# Side-chain swaps in a minibinder for an archaeal decarboxylase

The target is a probable L-aspartate decarboxylase from Archaea.

Target sequence: MVILVDERHEDLWRSLNDRRALDQRYDSGRIFCSMCSTPLRVAVDAYLMFLETNLLDPKIFPSTKSLEEEAIREIGKLVSNPEAAGYITSGGTEGNIVALWVARKLLKRKNVVAPSSAHYSVIKACDLQQLELTYAALDETYRASVDSIMENVNKKTLAIVATAGTTTLGLVDPIKEIAEIARDFGCFFHVDASFGGFVLPFIQGAPPWDFSVASVSSITADPHKMGLAPIPAGSILFREKSWLEAIKSDAPYLNKSSPTLLGTRSGASAAAVWALLNSLGYEGYQKIIKRCMDLTRKLADGIQRIDGLDLVVEPELNIVAAKSDILNLRDVCEKLQAKGWLVSMNSQPPSIRLVVMPHHDPEHINSFLVDLNECLEELT

Starting binder sequence: MAMMDVKYVKKKVEFLEEEGEKDRVAAYLIANALYYDFREWVKKYGATEETEELLRRLEELLERFKQ

Predicted starting complex, target first:
């Protein structure tokens, strides 16, 4: 939190600081329910430096527009297409809306096929645009069932959506196999990597998920999640530069060359993302992600040693999901919350959901496991 | 689900040559993915006169339907 030192407003700033103190802080290590964290200082500083800038009109802020273009090129490198066209969005919801909007303009079809694990913003994107959403089943590993997608895709299919880093379990859908279906039917293939897009590039042995898979048409990836940028900062990237032209304004006056959902857009967000990519680089992110994955393993191993709990899946990204055959998980979560831990629950399958973030350290994991075990003892 | 082989690629190439103009964006999506996937297939399973001919036809289709 930036503290302002203007003495003319001491009562105002004290009031704001007092109100903010009522909220949680990530550095407590108590928050396991968030895919966002404290933005890195370099990003906050760049954000403030560019606070007044606006990406609507590049005549006023041409340097800031160049930062956006450079940031998109750098994200493109991370997702195996440095020539991908795109822009910095407000977040993954905008990215999913724009992906389907472009697809609809290009193909003139109306049906979207997505697994039941797809993020709720895909539902919103379809509802907003009057697209028909058909759900595909999950397989026994909780990933999109390739067979179910095949059964539901046809010549009227506009797009298939797959997820690289599902919200509930942190899993990567079988993107290479789904890509073969998209190829066969000539439909758009959108990969929602809102969470995984700033994790997967930095781990070894990741399955193919990005533009290296030839059928992938678009990717959304959120710098304001694992990229550690200030909110709001998402990104949407397309394989072909010309595809964004499909959503340019028809208005001949001001915005006819504006291929974005929003007109006025934060230049500060673009500058913050640029600063992260140019200060951390590949190696800086790799260190952060490796640390998160090590903590994820520690948490998962600890949960497996607790009688009455097991893992839903072996963690693939930095999400751990705990299940029980004998305990009411709602009761467990209530007791954890009484001890100051902020967790969430998945409904399918029923599980306690824990997102391991850069704001955690080994002591937080140890303390959580001790308290979790105590909660279970109290419930048995 | 169709496995990649020379018969599959030949059928898709013929389809694109005959019907691709009816939906040029879909034709591009198919041709682009097929070209790169088949190139990788040929690296793995070996080139023949037929596979080289199909790759040339895919290159022509990519240029024809380019975005």
């Amino acid at each position: 939190m930036v503290i302002l030192v203007d003495e003319r407003h001491e009562d105002l700033w004290r009031s704001l600081n007092d109100r903010r103190a009522l909220d949680q802080r990530y550095d407590s290590g108590r928050i396991f329910c968030s895919m966002c964290s404290t933005p890195l200082r370099v990003a906050v500083d760049a954000y403030l430096m560019f606070l007044e800038t606006n990406l609507l009109d590049p005549k006023i802020f041409p340097s800031t527009k160049s930062l956006e273009e450079e940031a998109i090129r750098e994200i493109g490198k991370l997702v195996s297409n440095p020539e991908a066209a795109g822009y910095i969005t407000s977040g993954g919801t905008e990215g999913n809306i724009v992906a389907l909007w472009v697809a609809r303009k290009l193909l003139k079809r109306k049906n979207v096929v997505a697994p039941s694990s797809a993020h709720y913003s895909v539902i919103k994107a379809c509802d907003l645009q009057q697209l028909e959403l058909t759900y595909a089943a999950l397989d026994e590993t909780y990933r999109a069932s390739v067979d179910s997608i095949m059964e539901n895709v046809n010549k009227k299919t506009l797009a298939i959506v797959a997820t690289a880093g599902t919200t509930t379990l942190g899993l990567v859908d079988p993107i290479k196999e789904i890509a073969e279906i998209a190829r066969d039917f000539g439909c758009f293939f959108h990969v929602d990597a809102s969470f995984g897009g700033f994790v997967l590039p930095f781990i070894q042995g990741a399955p193919p998920w990005d533009f290296s898979v030839a059928s992938v048409s678009s990717i959304t990836a959120d710098p304001h999640k694992m990229g550690l940028a200030p909110i709001p900062a998402g990104s949407i990237l397309f394989r072909e530069k010309s595809w964004l032209e499909a959503i340019k304004s028809d208005a001949p006056y001001l915005n006819k060359s504006s291929p974005t959902l929003l007109g006025t857009r934060s230049g500060a967000s673009a500058a913050a993302v640029w600063a992260l990519l140019n200060s951390l680089g590949y190696e800086g992110y790799q260190k952060i992600i490796k640390r998160c994955m090590d903590l994820t393993r520690k948490l998962a191993d600890g949960i497996q040693r607790i009688d009455g709990l097991d893992l839903v899946v072996e963690p693939e990204l930095n999400i751990v999901a705990a299940k029980s055959d004998i305990l009411n998980l709602r009761d467990v979560c209530e007791k954890l919350q009484a001890k100051g831990w902020l967790v969430s629950m998945n409904s399918q399958p029923p599980s306690i959901r824990l997102v391991v973030m850069p704001h955690h350290d080994p002591e937080h994991i140890n303390s959580f496991l001790v308290d979790l075990n105590e909660c279970l003892e109290e419930l048995t | 689900m169709a496995m990649m082989d020379v018969k599959y690629v030949k059928k898709k190439v013929e389809f694109l040559e005959e019907e691709g103009e009816k939906d040029r964006v879909a034709a591009y999506l198919i041709a682009n993915a097929l070209y790169y996937d088949f190139r990788e297939w040929v690296k793995k399973y070996g080139a023949t006169e037929e596979t080289e001919e199909l790759l040339r036809r895919l290159e022509e289709l990519l240029e024809r339907f380019k975005q």

All structures and binding effects described here come from computation, not from measurement.

## 1. Val25Met

What happens when methionine replaces Val25 in the binder's second helix?

Prediction: The swap is predicted to boost binding. Valine touches only the target's Leu106 and Leu107, while methionine also reaches Phe188 and Trp243. Binder Leu29 gains contact with Phe188, though binder Gln67 loses its hold on Trp243. The longer, flexible side chain probably fills this hydrophobic patch better. Met25 joins the working design.

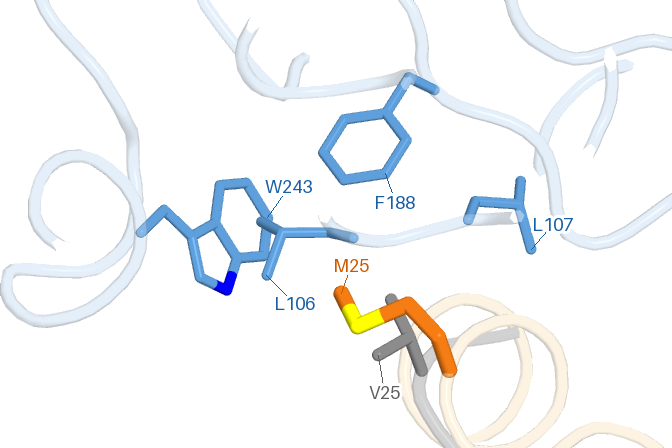
Val25Met, with the old side chain in gray, the new one in orange, and target Leu106, Leu107, Phe188 and Trp243 in blue. The close-ups each come from a single predicted structure, whose polar contacts are dashed; some don't hold up in repeat predictions, and the text doesn't count them.

## 2. Ile30Lys

How does lysine fare in place of Ile30, on the same helix?

Prediction: This design is predicted to diminish binding. Isoleucine rests against target Gly186. Lysine touches Phe185 as well, but binder Lys12 loses its hydrogen bond to the backbone of target Asp184. That loss, with a charge that finds no partner, may outweigh the added contact. Ile30 stays.

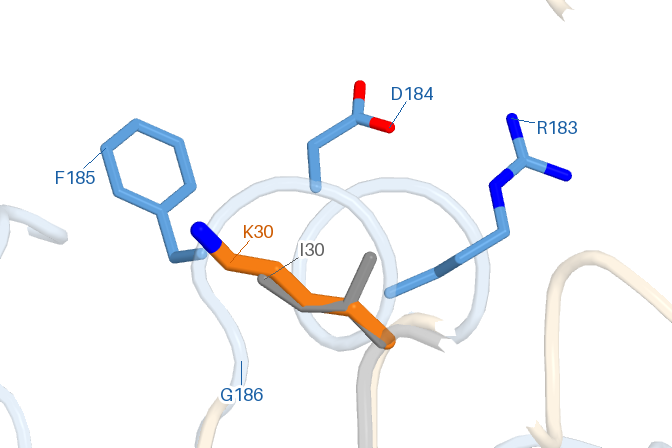
Ile30Lys beside target Arg183, Asp184, Phe185 and Gly186.

## 3. Asp23Trp

What follows when Asp23, in a binder loop, becomes tryptophan?

Prediction: Binding is predicted to diminish. Aspartate forms a salt bridge with target Arg109, whereas tryptophan makes no lasting contact with the target. The swap appears to give up a charge pair for nothing in return, and it is dropped.

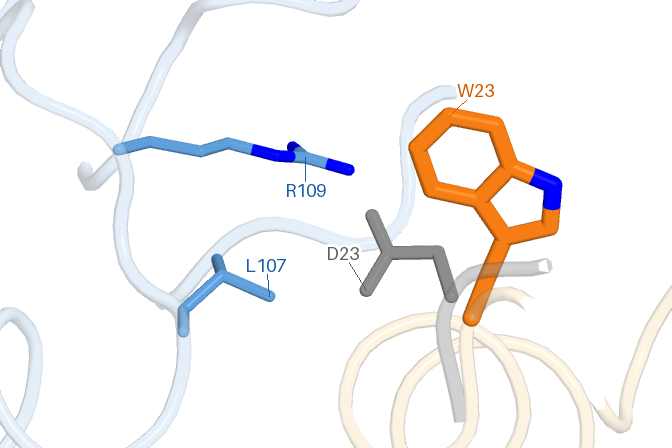
Asp23Trp near target Leu107 and Arg109.

## 4. Asp37Tyr

What does tyrosine do in place of Asp37, farther along the second helix?

Prediction: It is predicted to diminish binding sharply. Asp37 makes a salt bridge with target Arg183. Tyrosine lies against Arg183 and Ala214, and binder Ala33 loses contact with Ala214. A neutral ring seems a poor substitute for the negative charge, so the working design keeps Asp37.

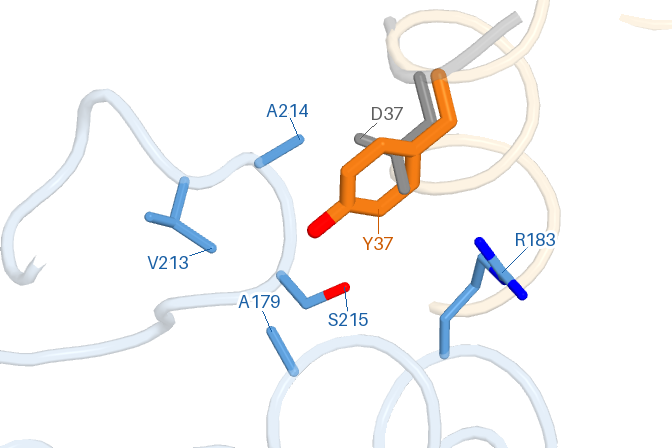
Asp37Tyr with target Ala179, Arg183, Val213, Ala214 and Ser215.

## 5. Leu29Val

What is the effect of valine at Leu29, within the second helix?

Prediction: The change is predicted to diminish binding greatly. Leucine nestles among target Gly186, Cys187, Phe188 and Trp243. With valine, the binder cannot be placed reliably, so its new contacts are unknown. Valine is shorter and less suited to helices, and it plausibly leaves this site underfilled. Leu29 is retained.

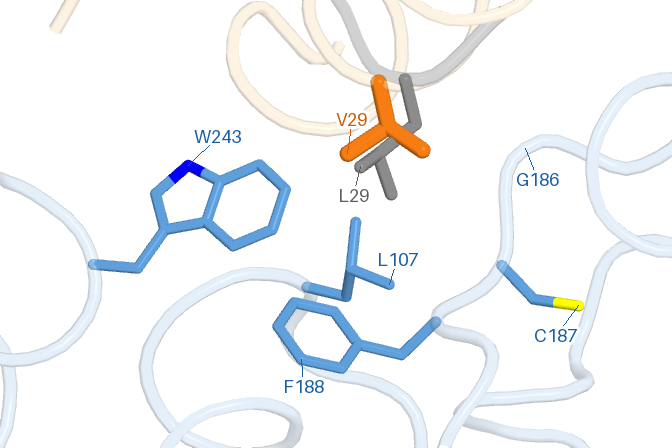
Leu29Val among target Leu107, Gly186, Cys187, Phe188 and Trp243.

## 6. Ala33Lys

One helical turn later, what comes of changing Ala33 to lysine?

Prediction: Binding is predicted to diminish steeply. Alanine fits against target Arg183, Ala214 and Ser215, while the lysine design yields no trustworthy bound arrangement. A long side chain probably lacks room here, and its positive charge may repel Arg183. The swap is discarded.

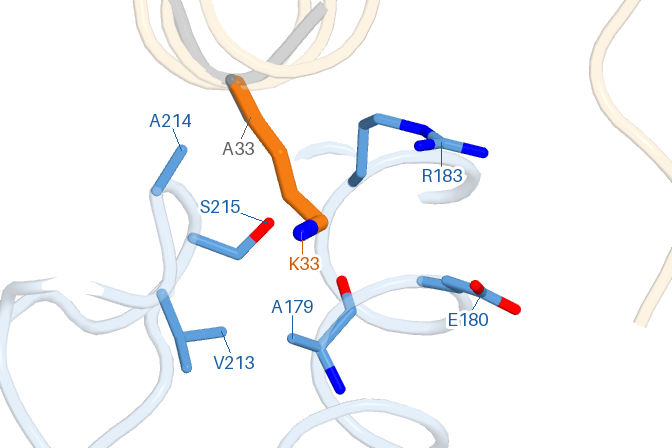
Ala33Lys laid onto the earlier design's pose, with target Ala179, Glu180, Arg183, Val213, Ala214 and Ser215.

## 7. Asn32Tyr

How does the binder respond to tyrosine at the neighboring Asn32?

Prediction: Tyrosine is predicted to boost binding. Asparagine only grazes target Ala214, Arg239 and Glu240. Tyrosine settles against Ala214 and Arg239 and hydrogen-bonds to Arg239. A large ring with a polar tip likely spans a gap that asparagine leaves open. The working design now carries Val25Met + Asn32Tyr.

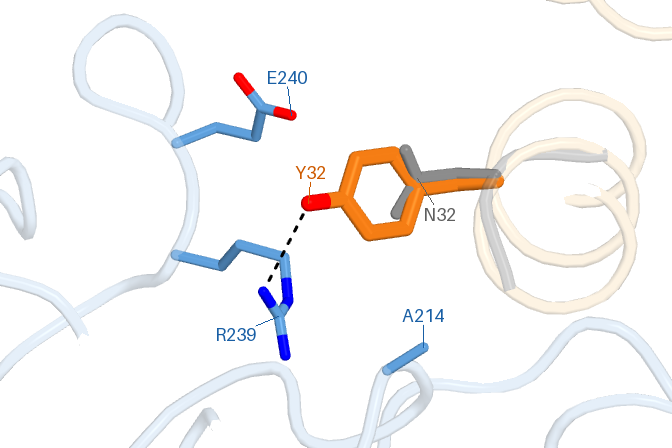
Asn32Tyr beside target Ala214, Arg239 and Glu240.

## 8. Asp37Lys

What happens when Asp37 of the working design becomes lysine?

Prediction: This swap is predicted to diminish binding sharply. Lysine trades the salt bridge to target Arg183 for one to Glu180, but puts positive charge close to the arginine. Binder Lys12 also loses its backbone hydrogen bond to target Asp184. Together with the tyrosine result, this suggests that pairing with Arg183 is what matters. Asp37 stays.

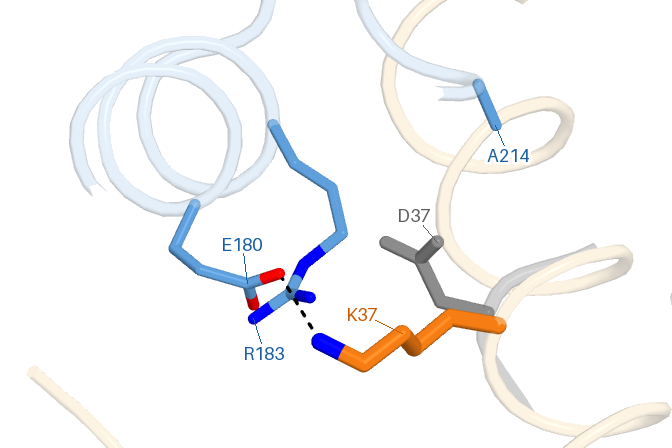
Asp37Lys with target Glu180, Arg183 and Ala214.

## 9. Leu34Asn

What does asparagine do at Leu34, also in the second helix?

Prediction: Binding is predicted to stay about the same. Either side chain touches target Arg183. Elsewhere, binder Met4 gains contact with Arg183 and binder Lys12 forms a salt bridge with target Asp184, while binder Ala33 loses touch with target Ala214. These shifts may offset one another, and position 34 seems not to require a hydrophobic residue. Leu34 is kept.

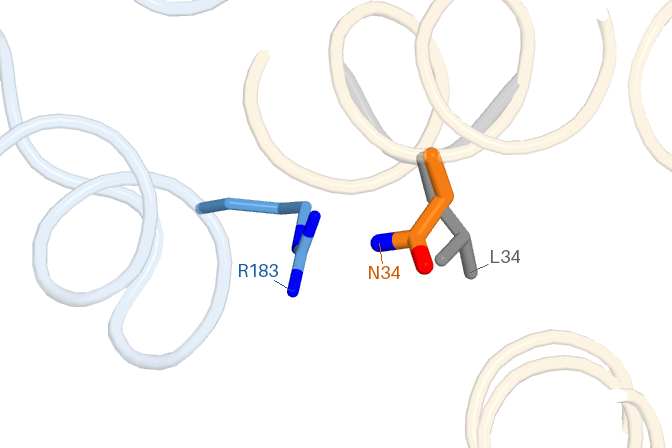
Leu34Asn next to target Arg183.

## 10. Met1Leu

How does leucine fare in place of Met1, at the binder's N-terminus?

Prediction: The predicted effect on binding is negligible. In the working design, methionine only brushes target Met150 and Glu180. Leucine lies against Val146, Glu177 and Ile181, but contacts made by a potentially mobile chain end may count for little. The swap is not adopted.

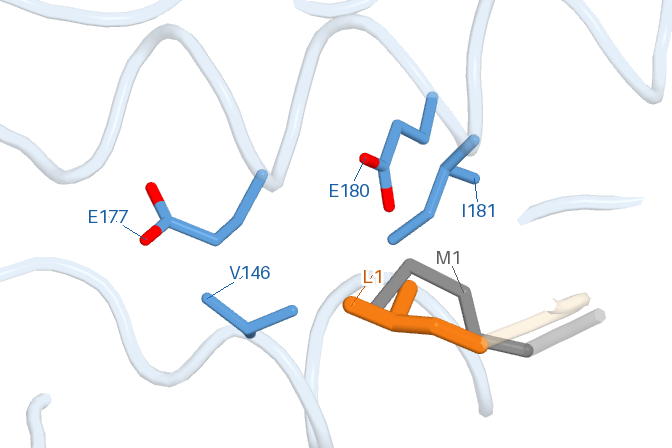
Met1Leu near target Val146, Glu177, Glu180 and Ile181.

## 11. Ala33Pro

What follows when proline replaces Ala33 in the second helix?

Prediction: The swap is predicted to leave binding roughly unchanged. Proline keeps alanine's contacts with target Arg183, Ala214 and Ser215, presumably because it too is compact. Binder Asp23 loses its salt bridge to target Arg109, and binder Ala26 its contact with target Gly186. The contacts do not explain why these losses cost so little, especially as proline often strains helices. Ala33 remains.

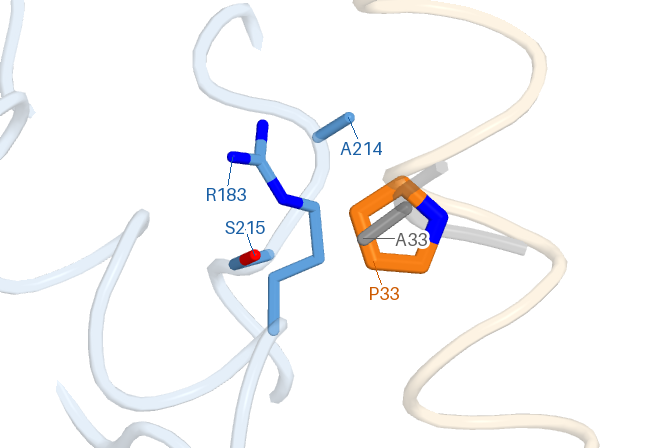
Ala33Pro against target Arg183, Ala214 and Ser215.

## 12. Met1Phe

What is the effect of phenylalanine at the terminal Met1?

Prediction: Little change in binding is predicted. Where methionine makes only glancing contact, the ring rests on target Val146, Met150, Glu180 and Ile181. As with leucine, fuller contact brings no clear benefit, suggesting that this end is peripheral. The working design keeps Met1.

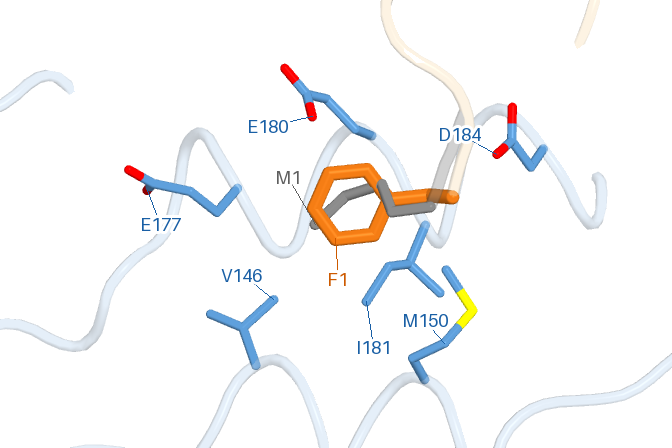
Met1Phe with target Val146, Met150, Glu177, Glu180, Ile181 and Asp184.

## 13. Ala33Lys

With Tyr32 now beside it, how does Ala33 respond to a swap to lysine?

Prediction: Again the swap is predicted to diminish binding greatly. Alanine's snug fit against target Arg183, Ala214 and Ser215 gives way to a complex that cannot be modelled with confidence. Since proline is tolerated, lysine's length or charge is the likely obstacle. Ala33 stays.

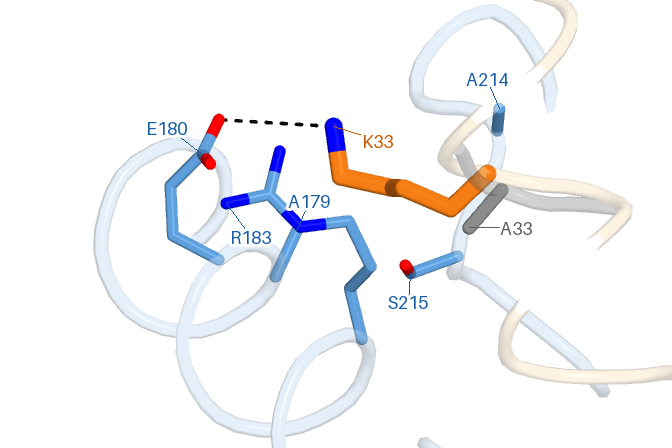
Ala33Lys with target Ala179, Glu180, Arg183, Ala214 and Ser215.

## What this target wants from a binder

The best design overall is Val25Met + Asn32Tyr. It has a confidently modelled interface and is predicted to bind better than the starting binder.

Final binder sequence: MAMMDVKYVKKKVEFLEEEGEKDRMAAYLIAYALYYDFREWVKKYGATEETEELLRRLEELLERFKQ

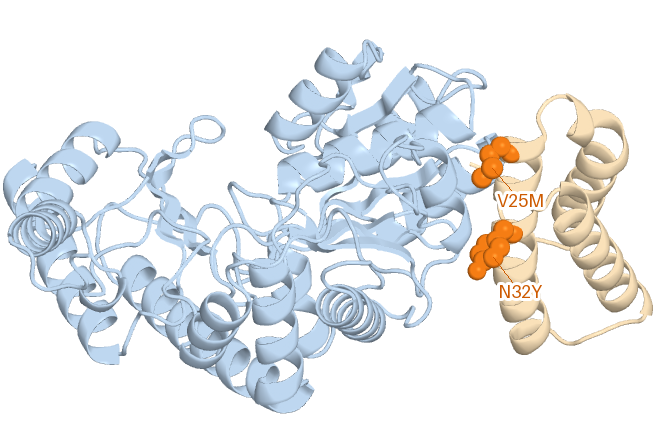
The whole final complex, with the target in pale blue, the binder in pale orange, and the changed side chains Met25 and Tyr32 as orange spheres.

The binder's second helix carries most of the modelled interface. The predictions favor hydrophobic side chains with enough reach at positions 25 and 29, methionine and leucine, against the target patch around Phe188 and Trp243. They also favor tyrosine at 32 beside target Arg239, a compact residue at 33, and aspartate at 37 opposite target Arg183.

Asp23 facing target Arg109 and Ile30 over target Gly186 are each preferred to the alternative tried. Binder Tyr8 and Lys12 hydrogen-bond to target Asp184, and binder Tyr28 meets target Glu240 and Trp243, though these positions are untested. Positions 1 and 34 appear tolerant.

The predictions argue against shortening Leu29, placing lysine at 30, 33 or 37, and trading Asp23 or Asp37 for an aromatic ring. Extra contact alone does not ensure a predicted gain, particularly when it costs a well-matched charge pair.